# Mutating a nanobody against a Chloroflexota macro domain-containing protein

Target, a macro domain-containing protein from Chloroflexota: MFLITTNATLKRNGALVMGRGIARQARDRFPGLDAALGKQILTVCGDQGVYSLLVSPRWPKARLGAFQVKRHYSQPASLELIRHSTAALCIWCADHPDAQVALNFPGIGNGRLCREVVLPIVMQLPNQVTIWEYPPAGREKRQ

Starting nanobody, numbered sequentially along its chain: DVQLQASGGGSVQAGGSLRLSCVASQNISRFAFMGWYRQVPGSQRERVALIAQDLISYAGSVEGRFTISRDNAKNSIYLQMNNLKPEDSAVYYCRALKKDSYWGQGTQVTVSS

Structure prediction before any mutation:
Amino acid sequence: MFLITTNATLKRNGALVMGRGIARQARDRFPGLDAALGKQILTVCGDQGVYSLLVSPRWPKARLGAFQVKRHYSQPASLELIRHSTAALCIWCADHPDAQVALNFPGIGNGRLCREVVLPIVMQLPNQVTIWEYPPAGREKRQ
Amino acid sequence: DVQLQASGGGSVQAGGSLRLSCVASQNISRFAFMGWYRQVPGSQRERVALIAQDLISYAGSVEGRFTISRDNAKNSIYLQMNNLKPEDSAVYYCRALKKDSYWGQGTQVTVSS
């Protein structure tokens, strides 16, 4: 499963705001992804803005998901949300022990968090999760 | 290294209750999750209940009957098992995750008709 780091902000048409970083790359590659994620967010949490982890409703046939790092696209990433999303991913992995998961290092790019404060949280993830980092944001991290 | 000590198994009649305990040798707040698995001979271990931060997950077959809880001061988790059925008979294992998984030795639960 490939996880994109996301917010919970919906446009007036119900689509998720995916204007920057890995979220923008995913939106551009998969037409209609922003509308599909927006619909899932409304179903899971309404307008409360906390979903933590979304897996495609077509799993395992569709292998894309969302890892929440913030509520609003214009705010910094939240360590509290990253902790909660990490816990949700740990539980999901326990239920899917044979799944391979790729996660971009959360919250350090457009989320503006220091790598040093996020690292202790994500180091708790099981070995079936590969955490990677693009060169402009820092070093690649293996699990 | 992490040591997990499970206890509280035993024999009960159907409809009875048991409470399992698991004590860790480390501060349990440092684990990504803790939980309970069970195994009958010839089968794979199956998830019963997990606790991670404020998230709790149960297997469908035990939801509403079993309750997982945590006591950080005692470095322990518990499984309260109510309305036990013969199909709940298994060895129950405590699990903790801190990047790698750690397992307790297991405790036998036997439920008779």

All structures and binding effects described here were predicted by computation, not measured.

## A32S/F33Y/D100G

The first candidate, A32S/F33Y/D100G, was predicted to diminish binding sharply. In the starting nanobody, A32 and F33 of CDR1 lay against target Q124 and target C90 and A94, respectively, while D100 of CDR3 hydrogen-bonded to target N127. The mutant could not be placed reliably, so no single mutation could be blamed. The starting design remained the baseline.

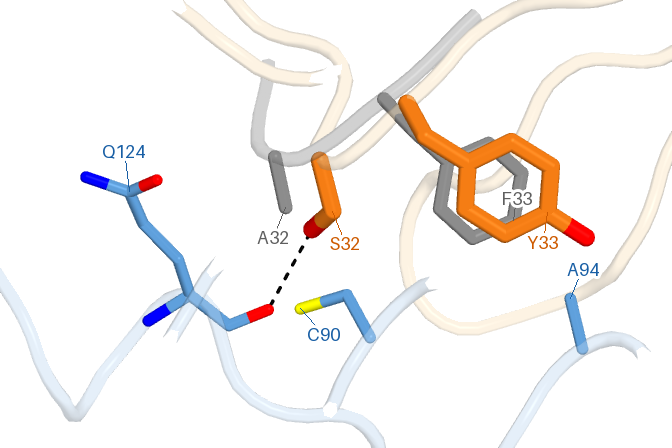
Binder mutations A32S and F33Y, with old side chains in gray, new ones in orange, and target C90, A94 and Q124 in blue. The close-ups each come from a single predicted structure, whose polar contacts are dashed; the text goes by what most predictions agree on, which may be fewer bonds.

## F33Y/L97N/D100N

F33Y/L97N/D100N was expected to help binding and became the baseline. Binder Y33 kept an aromatic ring against C90 and A94 of the target helix. In CDR3, N97 only grazed target P126, where leucine had packed, and N100 lacked the aspartate's hydrogen bond to target N127. Meanwhile, binder L50 gained contact with target I91. That hydrophobic pairing may have contributed, but the mutations' effects could not be separated.

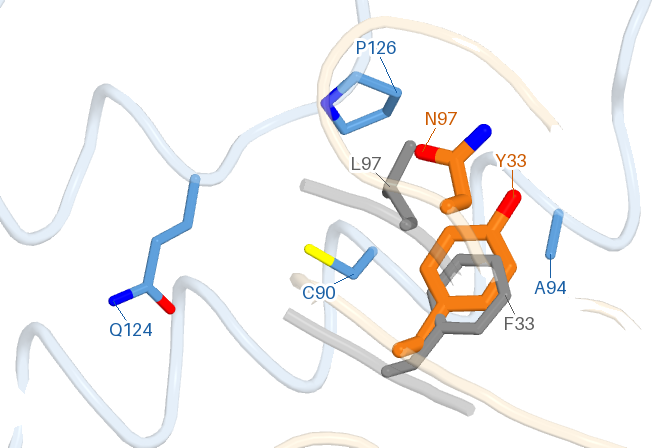
Binder F33Y and L97N beside target C90, A94, Q124 and P126.

## Q53N/D54E/K98T

Q53N/D54E/K98T was expected to hurt binding and was dropped. In CDR2, Q53 had rested on target A87, whereas the shorter asparagine only skimmed R83 and A87. Binder E54 just reached target H84, where aspartate had lacked a stable partner. In CDR3, T98 retained faint contact with target L125 and P126 but lost Q124. Reduced reach was one possible explanation.

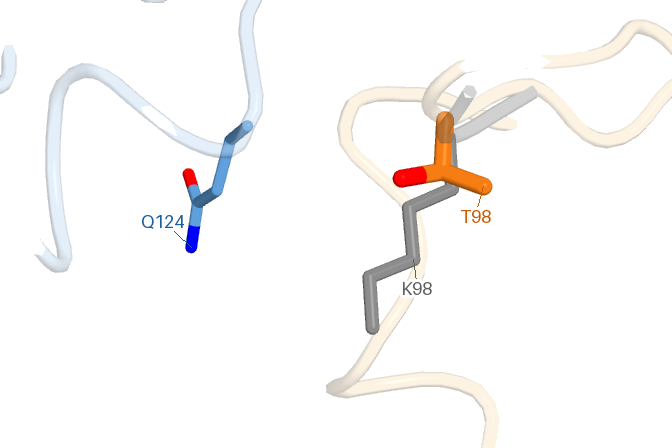
Binder K98T near target Q124.

## L55F

With L55F, binding was predicted to diminish, so leucine stayed. This CDR2 residue had nestled against target A87, A88 and I91. Phenylalanine kept the alanines but exchanged I91 for target S52 and H84. Binder S57 also left I91, hydrogen-bonding to target D95 instead. The new contacts apparently did not compensate for poorer coverage of the hydrophobic I91.

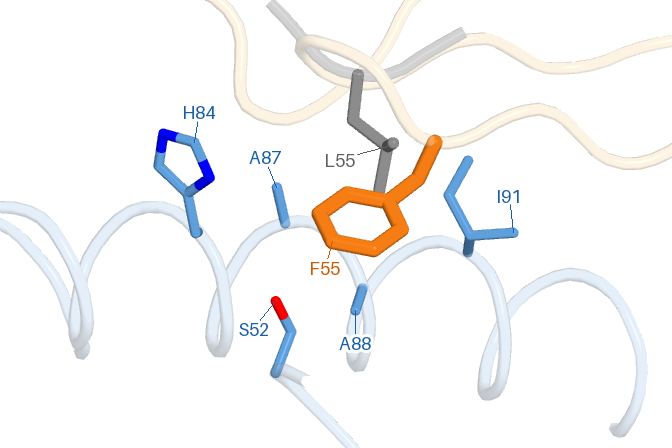
Binder L55F among target S52, H84, A87, A88 and I91.

## Y33F/L50G/K99Y

The candidate Y33F/L50G/K99Y was expected to hurt binding severely and was discarded. Binder F33 lay on target I91 and A94 rather than C90 and A94, and glycine at CDR2 position 50 removed the side chain that had met I91. In CDR3, Y99 preserved the backbone hydrogen bond to target N127 but packed against target M123 instead, also bonding to its backbone. A gap left by L50 was a plausible, unisolated cause.

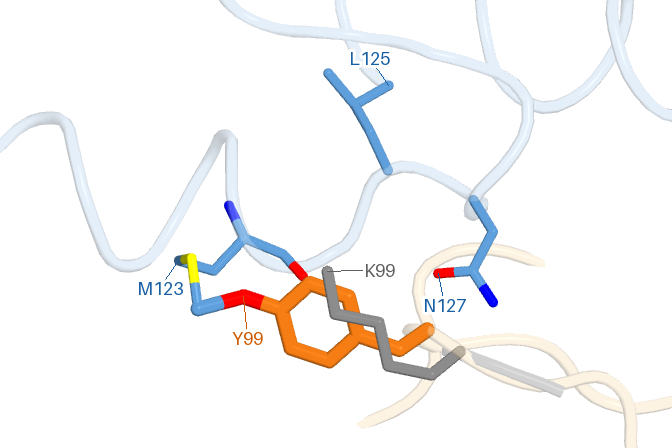
Binder K99Y with target M123, L125 and N127.

## N97L

The reversion N97L was predicted to diminish binding greatly, and N97 was retained. The binder's asparagine had only brushed target P126, yet restoring leucine left no dependable model of the complex. So faint a contact did not explain the loss. Since the starting design had accommodated leucine, the preference may have depended on the accompanying Y33 and N100.

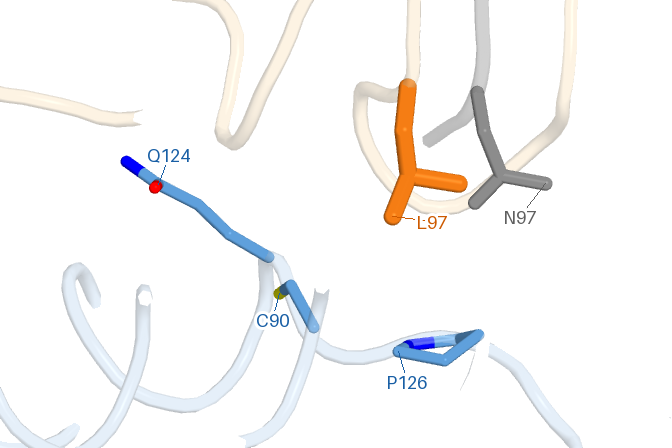
Binder N97L near target C90, Q124 and P126.

## L50E

L50E was expected to hurt binding badly, leaving the baseline unchanged. Binder L50 had packed against target I91, and the glutamate variant had no reliable docking position. Burying a carboxylate against a hydrocarbon side chain strips away water without replacing its hydrogen bonds, which probably made glutamate a poor match here.

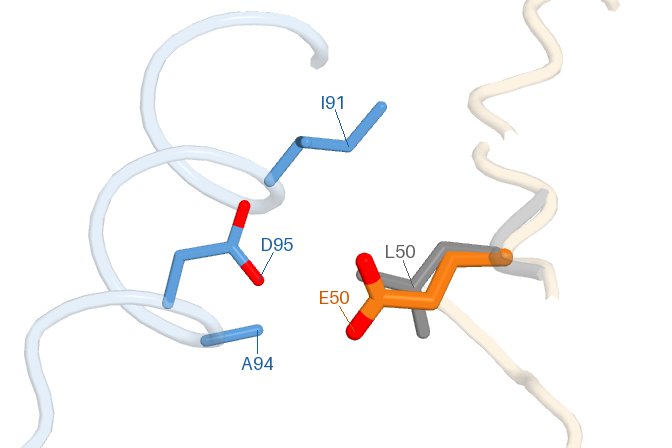
Binder L50E, superimposed on the baseline's pose, with target I91, A94 and D95.

## A32S

A32S was predicted to boost binding and was carried forward. Binder A32 had made only glancing contact with target C90 and Q124. Serine hydrogen-bonded to the backbone of Q124 and settled against P126 in the adjoining target loop. Its hydroxyl apparently supplied a partner for an accessible backbone group while adding little bulk. The same mutation had appeared in the first candidate, showing how a combination could conceal a useful change.

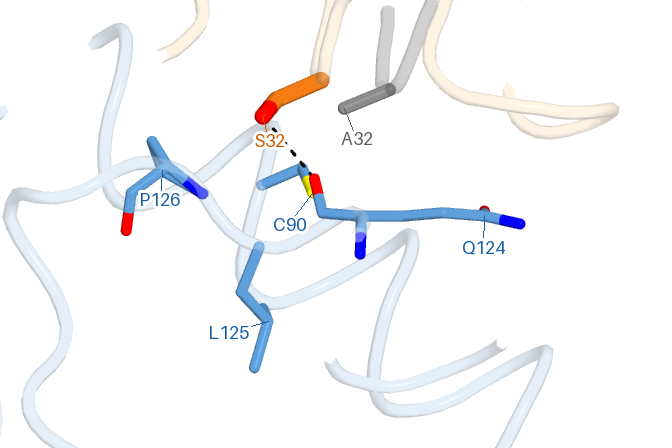
Binder A32S beside target C90, Q124, L125 and P126.

## Y33F/L50G/A52N

Together, Y33F/L50G/A52N were predicted to diminish binding steeply, and none was kept. In the baseline, binder Y33 covered target C90 and A94, binder L50 covered I91 and A94, and binder A52 covered A87 and I91. No trustworthy arrangement emerged for the mutant. Removing leucine while introducing a larger, polar residue at position 52 may have spoiled the fit to this largely nonpolar helix face.

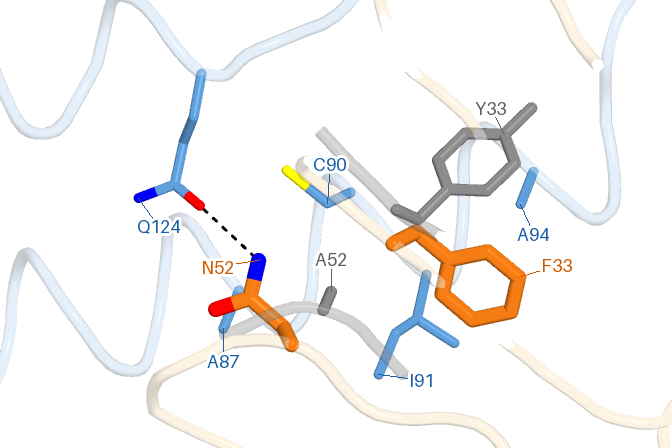
Binder A52N and Y33F with target A87, C90, I91, A94 and Q124.

## Y33V/L50W/Q53L

Y33V/L50W/Q53L was expected to hurt binding and was set aside. Binder V33 met target C90 and I91, and W50 met I91, so neither covered A94 any longer. Binder L53 lay against target T86, A87 and Q124 but could not reproduce glutamine's hydrogen bond to Q124.

The nanobody also shifted. Its Y37 gained a hydrogen bond to target D95, its R47 moved from D95 to I91, its L55 traded A87 for H84, and its S32 left P126. Redistributing bulk seemed to have displaced the interface rather than tightened it.

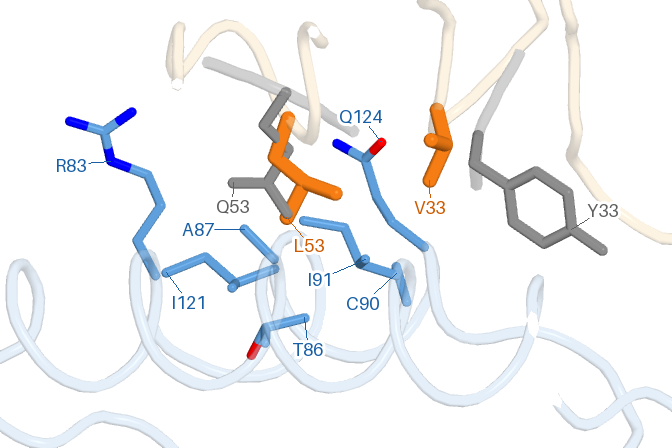
Binder Q53L and Y33V amid target R83, T86, A87, C90, I91, I121 and Q124.

## Y33I/L50I/I56V

For Y33I/L50I/I56V, binding was predicted to diminish drastically, and the baseline stood. Binder Y33 and L50 had together covered target C90, I91 and A94, while I56 in CDR2 had no lasting contact. The candidate's placement was too uncertain to assign new contacts. All the replacements were hydrophobic, suggesting that side-chain shape mattered as well as nonpolar character.

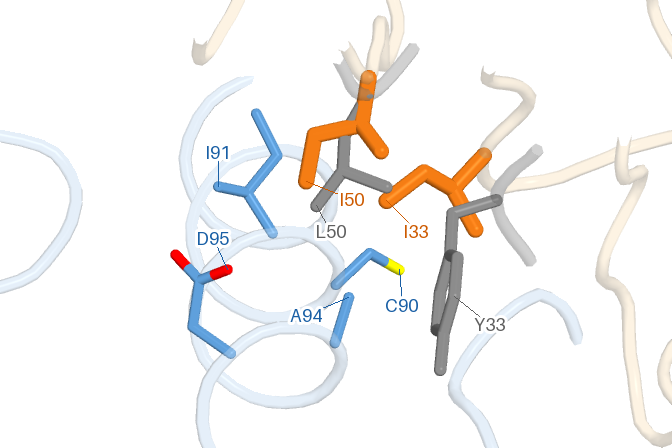
Binder Y33I and L50I with target C90, I91, A94 and D95.

## Q53N

On its own, Q53N was expected to hurt binding, so glutamine remained. Binder Q53 had packed against target A87 and Q124 and hydrogen-bonded to the latter, whereas asparagine only grazed target R83 and A87. Binder K99 gained a backbone hydrogen bond to target N127, but L50 lost target A94 and K98 lost its bond to the backbone of target L125. In this baseline, an amide one methylene shorter apparently reached the target less well.

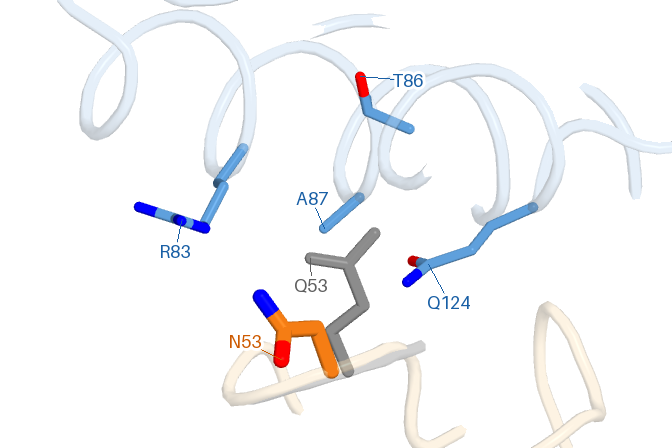
Binder Q53N near target R83, T86, A87 and Q124.

## K98L

K98L was predicted to diminish binding and was not adopted. Binder K98 had hydrogen-bonded to the backbones of target M123 and L125, and its own backbone had paired with that of target N127. Leucine, whose side chain cannot donate hydrogen bonds, merely brushed target Q124 and L125. Contacts of binder S32 and Q53 also rearranged, and L50 lost target A94. A long, polar side chain seemed better suited to these backbone carbonyls.

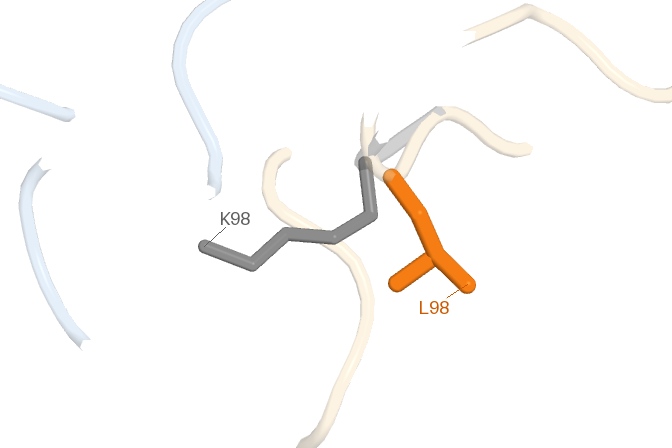
Binder K98L, with the old binder overlaid on the new pose and no target residue near enough to draw.

## S101D

S101D was expected to help binding, and it entered the baseline. Neither serine nor aspartate at this CDR3 position contacted the target consistently. Elsewhere, binder R95 gained packing and a hydrogen bond to the backbone at target A94, and K99 replaced K98 in bonding to the backbone of target M123. Binder Q53 and S57 stopped packing against target Q124 and I91, respectively. The benefit was presumably indirect, perhaps because the negative charge reoriented nearby basic residues in CDR3.

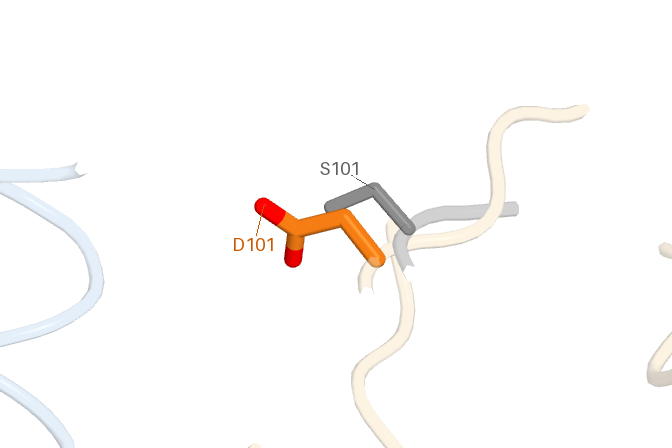
Binder S101D, with no target residue close enough to show.

## S29T/Y33V/N100T

S29T/Y33V/N100T was expected to hurt binding greatly and was rejected. In CDR1, T29 lost serine's faint contact with target Q124, and V33 kept target C90 but not A94. Binder T100 lacked the hydrogen bond that N100 made to target N127 in this baseline. Although binder S57 regained target I91, L50 lost A94, and K99 lost its hydrogen bonds to target M123 and N127. Helix packing and loop bonding thus both appeared to suffer.

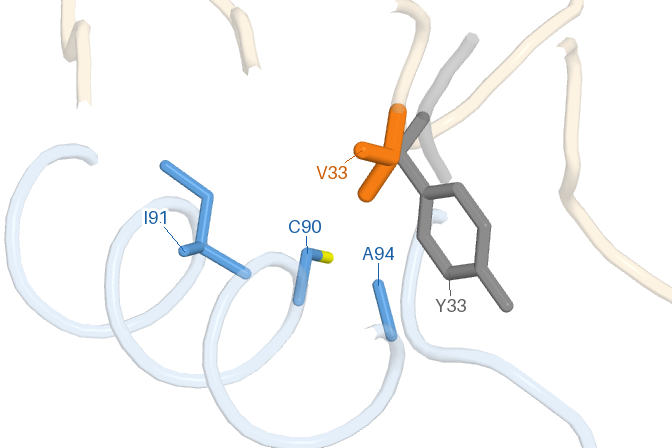
Binder Y33V beside target C90, I91 and A94.

## Q53N in the S101D background

Repeated with D101 present, Q53N was predicted to leave binding essentially unchanged, and the baseline kept glutamine. Binder Q53 now hydrogen-bonded to the backbone of target R83, while asparagine bonded to target Q124, and both rested on target A87. Unlike before, asparagine preserved the packing and found a polar partner, which plausibly explained why it was tolerated.

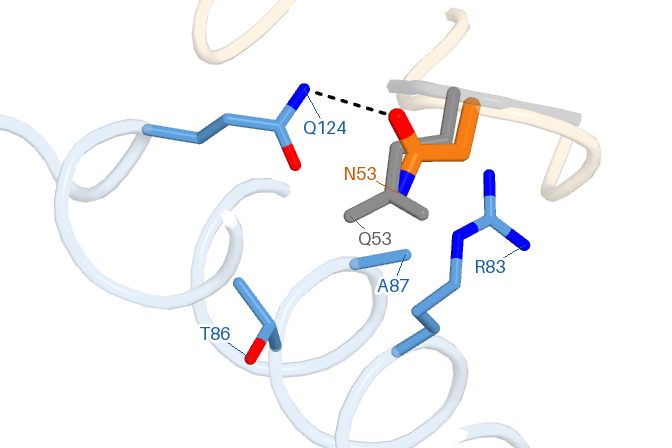
Binder Q53N with target R83, T86, A87 and Q124.

## A32S/F33Y/L97N/D100N/S101D

The best design overall carried A32S/F33Y/L97N/D100N/S101D, which together were predicted to boost binding greatly over the starting nanobody.

Final sequence: DVQLQASGGGSVQAGGSLRLSCVASQNISRFSYMGWYRQVPGSQRERVALIAQDLISYAGSVEGRFTISRDNAKNSIYLQMNNLKPEDSAVYYCRANKKNDYWGQGTQVTVSS

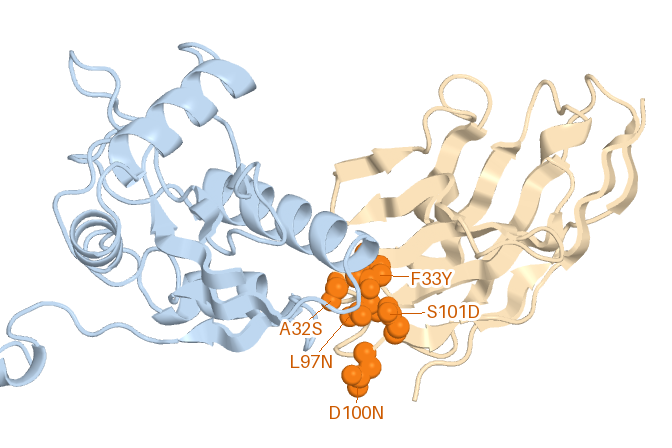
The whole final complex, with the target in pale blue, the binder in pale orange and side chains differing from the start as orange spheres.

## What the target wanted from a binder

Against the target helix bearing A87, C90, I91 and A94, the predictions favored closely fitted packing: an aromatic tyrosine at binder position 33, leucines at 50 and 55, and a small alanine at 52, although 33 and 52 were never varied alone. At the edges, framework R47 formed a salt bridge with target D95, and glutamine was the more dependable amide at binder position 53.

Along target M123 to N127, the predictions favored hydrogen bonding, largely to the backbone, from binder S32, K99 and N100. They also preferred N97, K98 and D101 in CDR3, even without firm target contacts in the final model.

They disfavored a negative charge at binder position 50, a bulky ring at 55, and leucine at 97 or 98. Combinations that replaced Y33 with a branched aliphatic residue or removed the L50 side chain were likewise expected to hurt binding.